# An antibody Fv against a dinitrogenase iron-molybdenum cofactor biosynthesis domain

This site posed a problem of polar chemistry. Its exposed strand, loops and helices were rich in charges and hydrogen-bonding groups, which a binder had to repay for the water it displaced. The target was a dinitrogenase iron-molybdenum cofactor biosynthesis domain-containing protein from Bacillales, possibly just one domain of it. Nothing here was made or measured; all structures and outcomes were computed.

Target: MRSMIIALVLDHDENIVPIIDGTIVRIYDTESGKYQDYPNPALHLKEGRRGAVLRFAQEKGAAVFASPPKTFCELSYAKAQENHIQFCQLDGPITFDAFQELFNNGKILIKDHLPAQEIVPS

Starting Fv: VH: EVKLEESGGGLVQPGGSMKLSCVASGFTSSYNYMNWVRQSPEKGLEWVAEIRTKPRGYGTHYAESVKGRFTISRDDSKSSVYLQMNNLRPEDTGIYYCTRGKGNPLKYWGQGTLVTVSA VL: DIVLTQSPASLAVSLGQRATISCRASESVISNDNNQLNWFQQKPGQPPKLLIYSAALLASGVPARFSGSGSGTDFSLNIHPMEEDDIAMYFCQQSKSDPPTFGGGTKLEIK

In silico complex, binder last:
Amino acid sequence: MRSMIIALVLDHDENIVPIIDGTIVRIYDTESGKYQDYPNPALHLKEGRRGAVLRFAQEKGAAVFASPPKTFCELSYAKAQENHIQFCQLDGPITFDAFQELFNNGKILIKDHLPAQEIVPS
Amino acid sequence: EVKLEESGGGLVQPGGSMKLSCVASGFTSSYNYMNWVRQSPEKGLEWVAEIRTKPRGYGTHYAESVKGRFTISRDDSKSSVYLQMNNLRPEDTGIYYCTRGKGNPLKYWGQGTLVTVSA
Amino acid sequence: DIVLTQSPASLAVSLGQRATISCRASESVISNDNNQLNWFQQKPGQPPKLLIYSAALLASGVPARFSGSGSGTDFSLNIHPMEEDDIAMYFCQQSKSDPPTFGGGTKLEIK
């Protein structure tokens, strides 16, 4: 299994959701299986919420972001690409446990780009 | 539903041996590090052993108090984890729990199996 | 090994009042700005149940009357309002350094 540090956002039921829809940022190390959770900094901001979470995740060592549709807007997506962030492209919200199962089975696509229809207009 | 079910505990004399089993269901246990944690009135909760996954070479780690006497192993085809305990001492007495994960946080616990080491 | 010291060892609290349990670590449990300190509840005949992780994050399905605070070496678990269902043992646990270690526990009762 390839070692990666993946950032993802969870709601209170541990579903992986778009950045602005969750309360927890999880920094997940696929090699060890350990994770560290943080309060989602976007919940205290009126503007720049997606960008703030992206910066926060990168400061914690994440190089990959798990991304159901509508996780990034045009501005935050451009910044993610500028910073060489890769994406675990998800078809929709799933639980973290389901994500781990799929990832360990090689069923999670890791991409340099997301489909344009998954990006929210800024 | 995640379930962990321990078995194999009982009464044993000092110097004896015992093997504990843990059967996992409700998740793919082969993708997860597995642990044993024990609890006694004298020492409270004490982590005992960890076994890693096949991609990590089934690497094992032990508490210093049990190194050389205990062996953790797994059989992924049976979704099972084992703890072979040799040269048992009275201070090994306690309830032994099987847990899932890296130890942070220990979210999933079995019901435990009692081990009593007494002359 | 990181030693966790809980206080008090036993605590009796009237229904509806606040219970506060302390945990002190022998060294900082911070890693990557995350306080790796967790709280467990254990009722008689049951395994420990995770209540709080990362010092202050509420585990899924745990009532909001449980809360955690603290940083570095000093941490608290608060229960407010106290209910009969909260009669249990409470343990802190650190996961910053191997081996993971636990506090000695605090018995919580109704006054």

Numbering is sequential along each chain, and VH and VL always denote the binder.

In the starting model, VL lay along the target's K34 to Y38 strand and reached its K60. VH met the target's loop around E31 and its helix bearing D97 and E101.

## Variant 1

The binder was changed by T to D at position 28 and R to N at position 100 in VH, and S to G at position 54 in VL. Predicted binding was impaired. VH T28 had hydrogen-bonded to target E101, whereas aspartate set like charges together. VH R100's salt bridge to target D97 vanished, as did VL S54's slight contact, and the pose shifted. Both VH changes plausibly suited this acidic helix poorly.

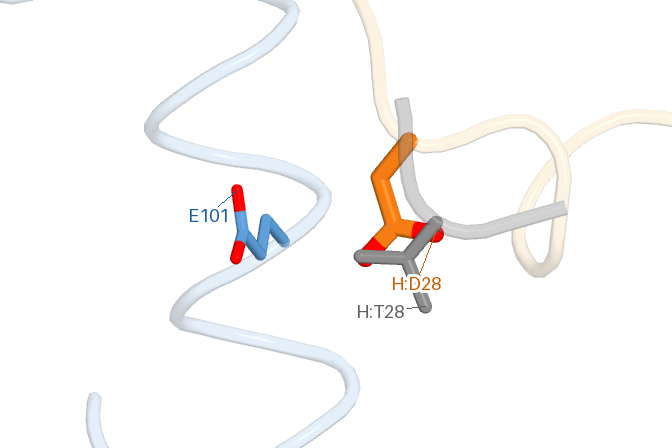
T to D at VH position 28 near target E101, with the old side chain gray, the new one orange and target residues blue. Throughout, dashed lines are the polar contacts of just the one model drawn; the description keeps to bonds found in a majority of the models.

## Variant 2

Binding was evaluated for Y to M at position 31 in VH, with N to D at position 32 and Y to G at position 53 in VL, which together helped in the prediction. VH M31 kept only the tyrosine's contact with target N104, and VL G53 gave up a hydrogen bond to target D37. VL D32 used its backbone to bond to target Y38 and K60. Elsewhere, VH R100 reached target Q100 and VL L57 met target Y38, perhaps reflecting better seating. All three changes were carried forward.

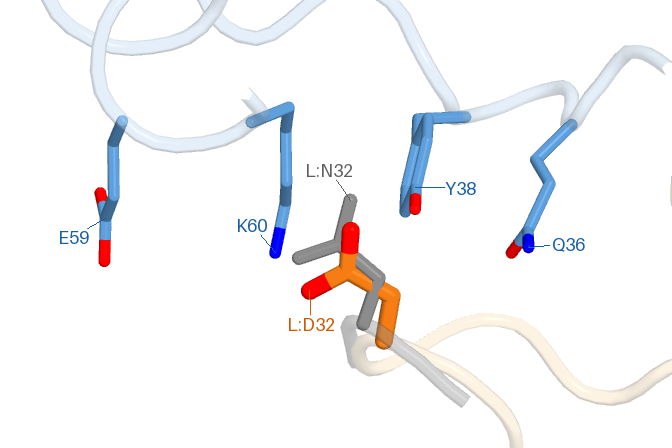
N to D at VL position 32, with target Q36, Y38 and K60.

## Variant 3

With F to I at position 27 in VH, and D to L at position 33 and S to D at position 60 in VL, the complex was predicted to form far less readily. No reliable placement emerged. Leucine could not reproduce VL D33's salt bridge to target K60, and VL position 60 had rested against target D13, where another carboxylate might be repelled. VH F27 had only grazed the target.

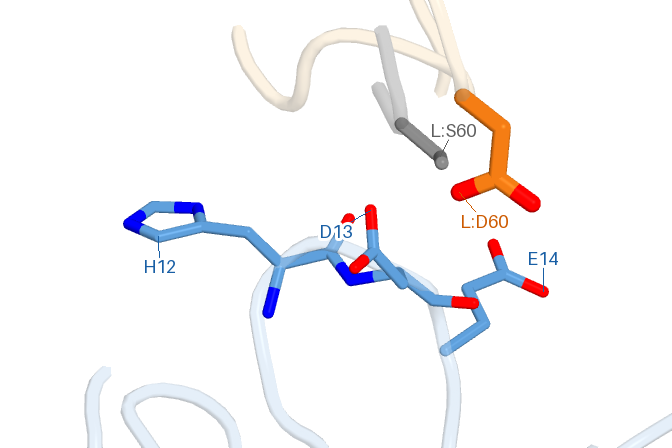
S to D at VL position 60, with target H12, D13 and E14.

## Variant 4

Once the binder acquired T to D at position 28 and N to I at position 104 in VH, and D to N at position 32 in VL, the modelled complex was much less stable. VH position 28 again lost its bonds to target E101. VH N104 had hydrogen-bonded to the backbone of target G33 and Y35, which isoleucine's side chain cannot do. VL N32 added contacts, so the VH changes seemed likelier causes.

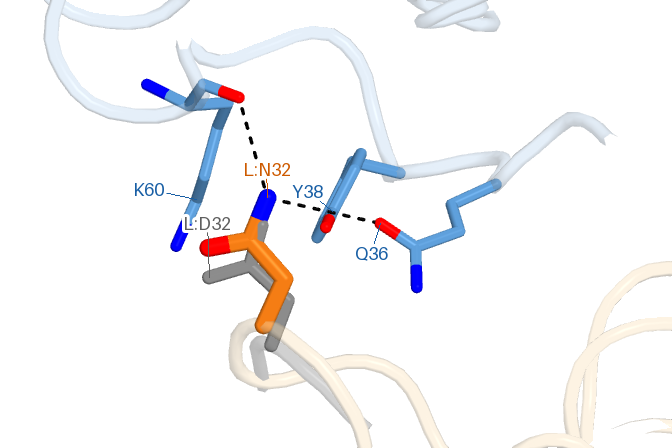
D to N at VL position 32, with target Q36, Y38 and K60.

## Variant 5

When it came to D to S at position 32, S to E at position 95 and K to Y at position 96, all in VL, predicted binding got much worse. VL S32 preserved the backbone bonds, and position 96 made no lasting contact either way. VL S95's backbone bond to target K34 disappeared, however, suggesting that glutamate fitted poorly despite its complementary charge.

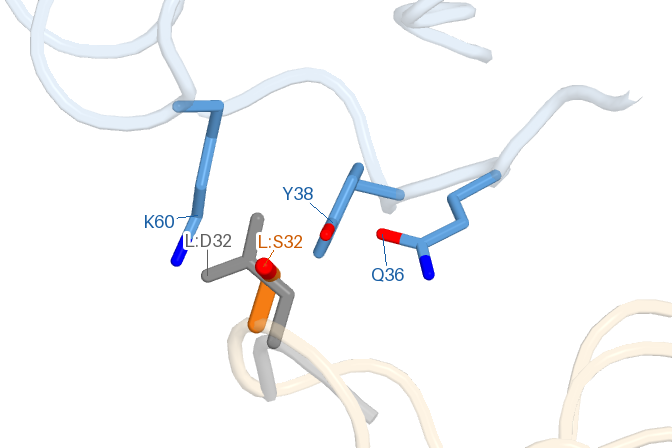
D to S at VL position 32, with target Q36, Y38 and K60.

## Variant 6

VL was changed by D to Y at position 33, S to T at position 54 and S to G at position 95. A large predicted impairment followed, and the docking became uncertain. The original residues had bonded to target K60, the D37 backbone and K34, respectively. Added bulk at the first two positions or flexibility at the third could have been responsible.

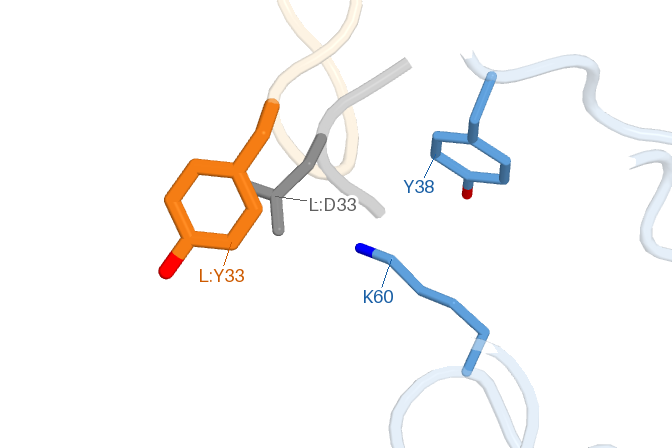
D to Y at VL position 33, with target Y38 and K60.

## Variant 7

This variant combined K to Y at position 102 in VH with D to Y at position 32 and L to V at position 58 in VL, which greatly hurt computed binding. VL Y32 held target Y38 but lost K60, while VH Y102 and VL V58 offered little or no contact. VH also lost hydrogen bonds to target D97, Q100 and E101, as though the new rings had unsettled the fit.

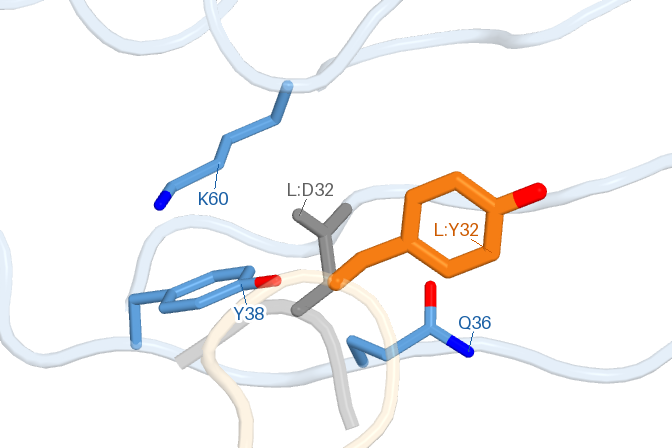
D to Y at VL position 32, with target Q36, Y38 and K60.

## Variant 8

After F to N at position 27 in VH, and D to M at position 33 and N to Y at position 34 in VL, the complex was expected to form much less readily. The binder found no convincing position. VL N34 had nestled against target Q36 and Y38 while bonding to the D37 backbone, a space probably too tight for tyrosine. Methionine also removed the charge facing target K60.

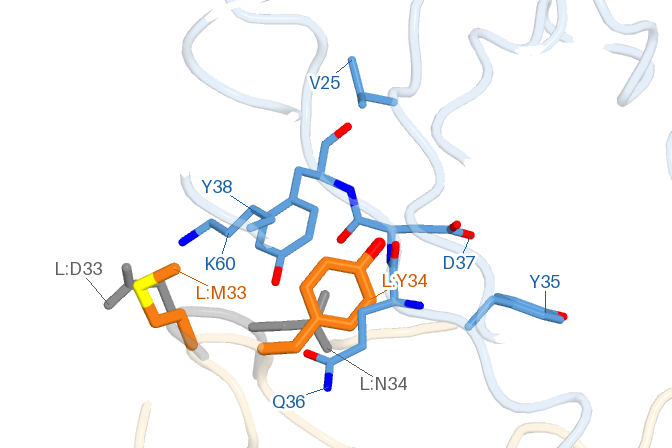
N to Y at VL position 34 and D to M at VL position 33, laid onto the earlier pose beside target Q36, D37, Y38 and K60.

## Variant 9

Given N to S at position 104 in VH, and N to T at position 34 and L to S at position 58 in VL, the predicted complex was far less stable. Its arrangement was unresolved. Both asparagines had bonded to the target's backbone along the G33 to D37 stretch, and shorter hydroxyl side chains may have lacked the reach. VL L58 had made no persistent contact.

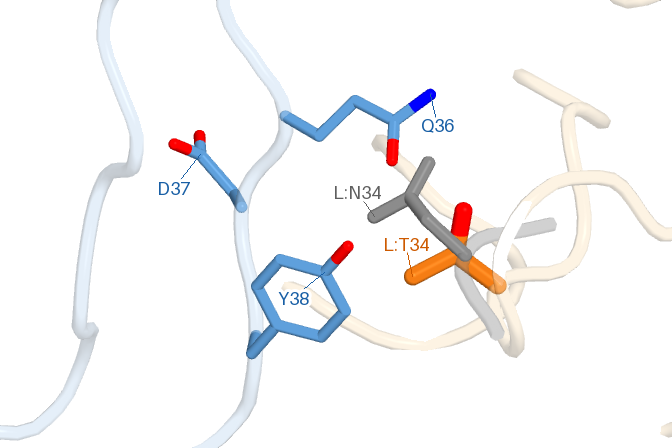
N to T at VL position 34, with target Q36, D37 and Y38.

## Variant 10

As for Y to W at position 33 in VH, with D to N at position 32 and S to A at position 60 in VL, modelled binding got better. The larger ring of VH W33 reached target S32, where tyrosine had made no stable contact. VL N32 lay against target K60 and bonded to its backbone, while VL A60 left target D13 and brushed H12. VH R56 gained a bond to the target's T30 backbone, and VL D98 a salt bridge to target K34. No change could be credited alone, and all three were kept.

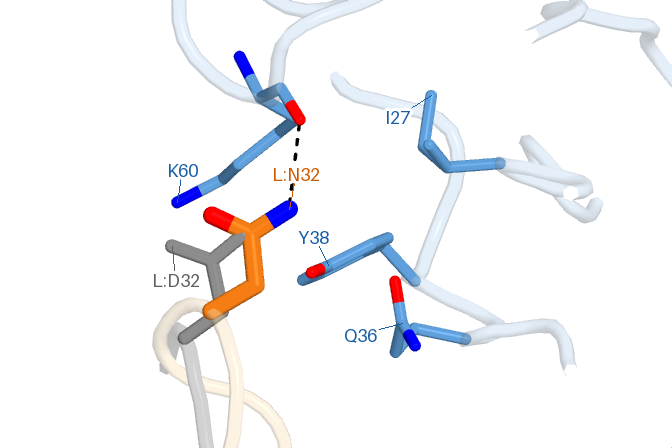
D to N at VL position 32, with target I27, Q36, Y38 and K60.

## Variant 11

The binder took P to K at position 55 and K to N at position 102 in VH, and D to G at position 33 in VL. Essentially no net effect on binding was predicted. VH K55 exchanged contact with target M1 for a salt bridge to target E31. VH N102 removed a like charge near target K34 and bonded to the S32 backbone. These gains may have offset losing the VL salt bridge to target K60 and some VH R56 contacts. The best design so far stood.

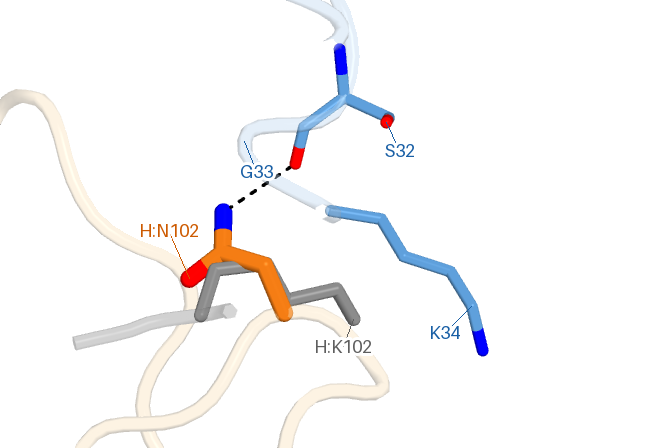
K to N at VH position 102, with target S32, G33 and K34.

## Variant 12

Binding was evaluated for M to Y at position 31, P to K at position 55 and R to M at position 56, all in VH, which hurt it in the model. VH Y31 regained target N104 and N105, but VH K55 found no partner. VH R56 had bonded to the backbone of target M1 and T30 and paired with E31. Methionine, lacking both charge and donors, merely skimmed E31, a likely source of the decline.

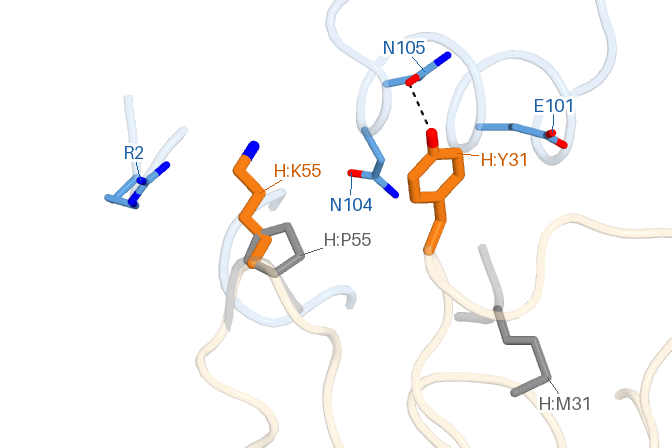
M to Y at VH position 31 and P to K at VH position 55, with the old binder laid onto the new pose beside target R2, E101, N104 and N105.

## Variant 13

When VH underwent W to Y at position 33, P to K at position 55 and R to M at position 56, the complex was predicted to form less readily. VH Y33 lost target S32, VH K55 scarcely reached target M1, and VH M56 made no lasting contact. Since K55 had also appeared in the neutral variant 11, suspicion again fell on losing the arginine.

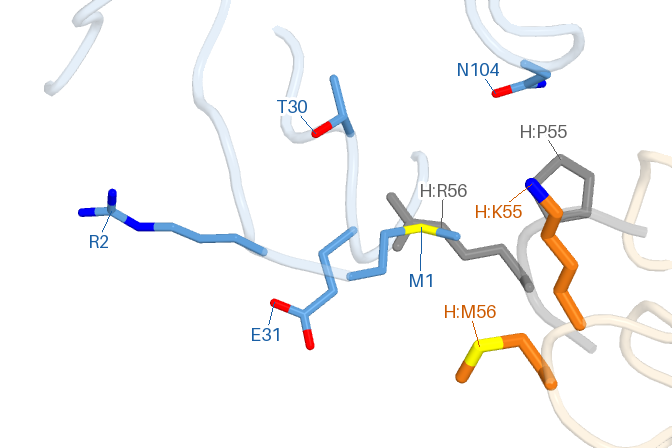
R to M at VH position 56 and P to K at VH position 55, with target M1, T30 and E31.

## Variant 14

With P to I at position 105 in VH, and S to G at position 54 and L to I at position 57 in VL, the computed complex was much less stable. It had no dependable geometry. VL L57 had sat against target I24, D37, Y38 and P39, where isoleucine's earlier branching might fit badly. The other two residues had made only glancing contact, though replacing them could have loosened their loops.

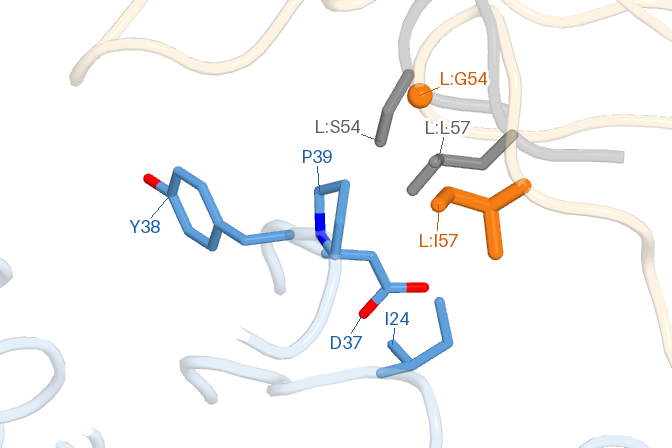
L to I at VL position 57 and S to G at VL position 54, with target I24, D37, Y38 and P39.

## Variant 15

Turning to G to V at position 103 in VH, with N to D at position 34 and L to F at position 57 in VL, predicted binding got far worse. The model could not place the binder with assurance. Aspartate removed VL N34's side-chain donor and brought negative charge near target D37. Phenylalanine may have overfilled the leucine's niche, and valine may have strained the VH loop beside target K34.

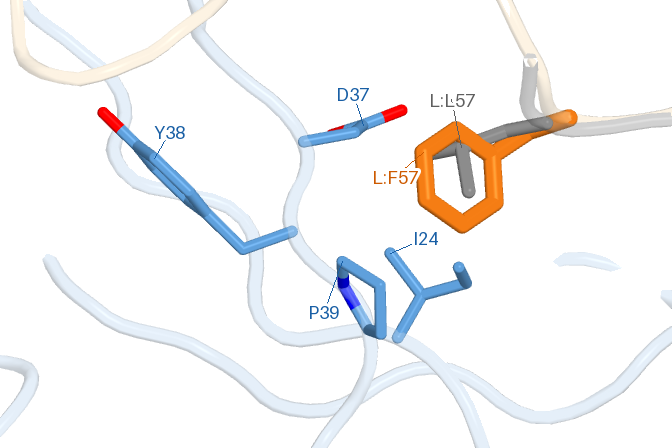
L to F at VL position 57, laid onto the earlier pose beside target I24, D37, Y38 and P39.

## Variant 16

The binder was changed by S to T at position 30 and R to M at position 52 in VH, and S to M at position 95 in VL. Predicted binding was severely impaired. Neither VH position held the target before or after. VL M95 lost the backbone bond to target K34, and VL D98's salt bridge to that lysine also went. The contacts left the size of the decline partly unexplained.

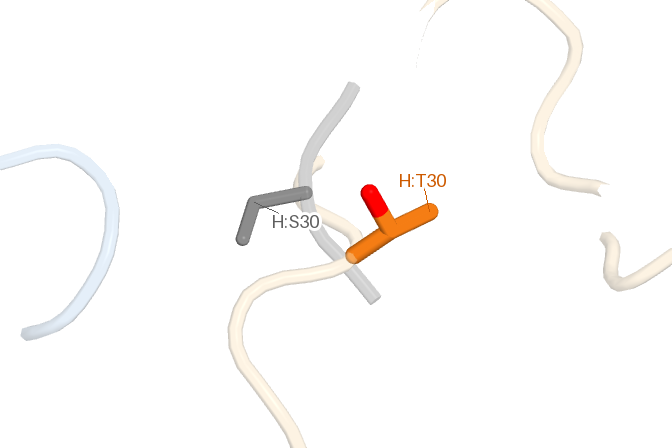
S to T at VH position 30, with the old binder laid onto the new pose and no target residue close enough to draw.

## What the predictions favored

The overall best was variant 10, predicted to bind far better than the start through a confidently modelled interface. It carried M31 and W33 in VH and G53 and A60 in VL, with VL position 32 back at asparagine.

Final Fv: VH: EVKLEESGGGLVQPGGSMKLSCVASGFTSSMNWMNWVRQSPEKGLEWVAEIRTKPRGYGTHYAESVKGRFTISRDDSKSSVYLQMNNLRPEDTGIYYCTRGKGNPLKYWGQGTLVTVSA VL: DIVLTQSPASLAVSLGQRATISCRASESVISNDNNQLNWFQQKPGQPPKLLIGSAALLAAGVPARFSGSGSGTDFSLNIHPMEEDDIAMYFCQQSKSDPPTFGGGTKLEIK

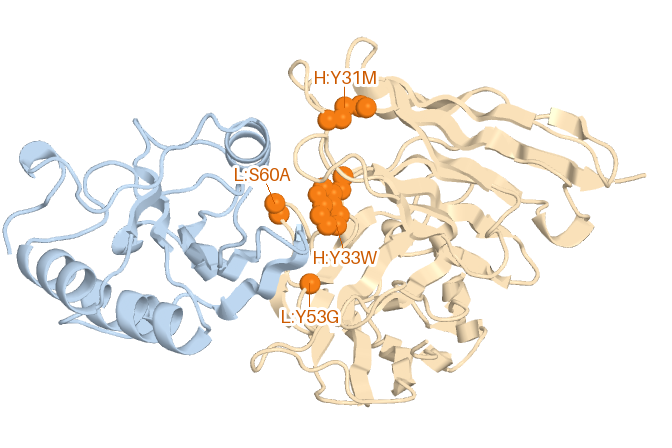
The final complex, with the target pale blue, the binder pale orange and side chains differing from the start as orange spheres.

Because changes came in groups, preferences at single positions remained inferences. Along the target's K34 to Y38 strand, the predictions favored compact polar residues: asparagine at VL 34 and VH 104, serine at VL 95, and asparagine or aspartate at VL 32. They also favored leucine at VL 57 against the patch around target I24 and P39, and tryptophan at VH 33 beside target S32.

The favored charges were complementary, with VH R56, R100 and K107 facing target E31, D97 and E14, and VL D33 and D98 facing target K60 and K34. VH T28 and Y108 supplied neutral hydrogen bonds to the acidic helix. Glycine was tolerated at VL 33 alongside other changes, whereas larger uncharged residues appeared only in much poorer variants. The predictions argued against that bulk, against new carboxylates beside the target's acids, and against removing the donors that held its exposed backbone.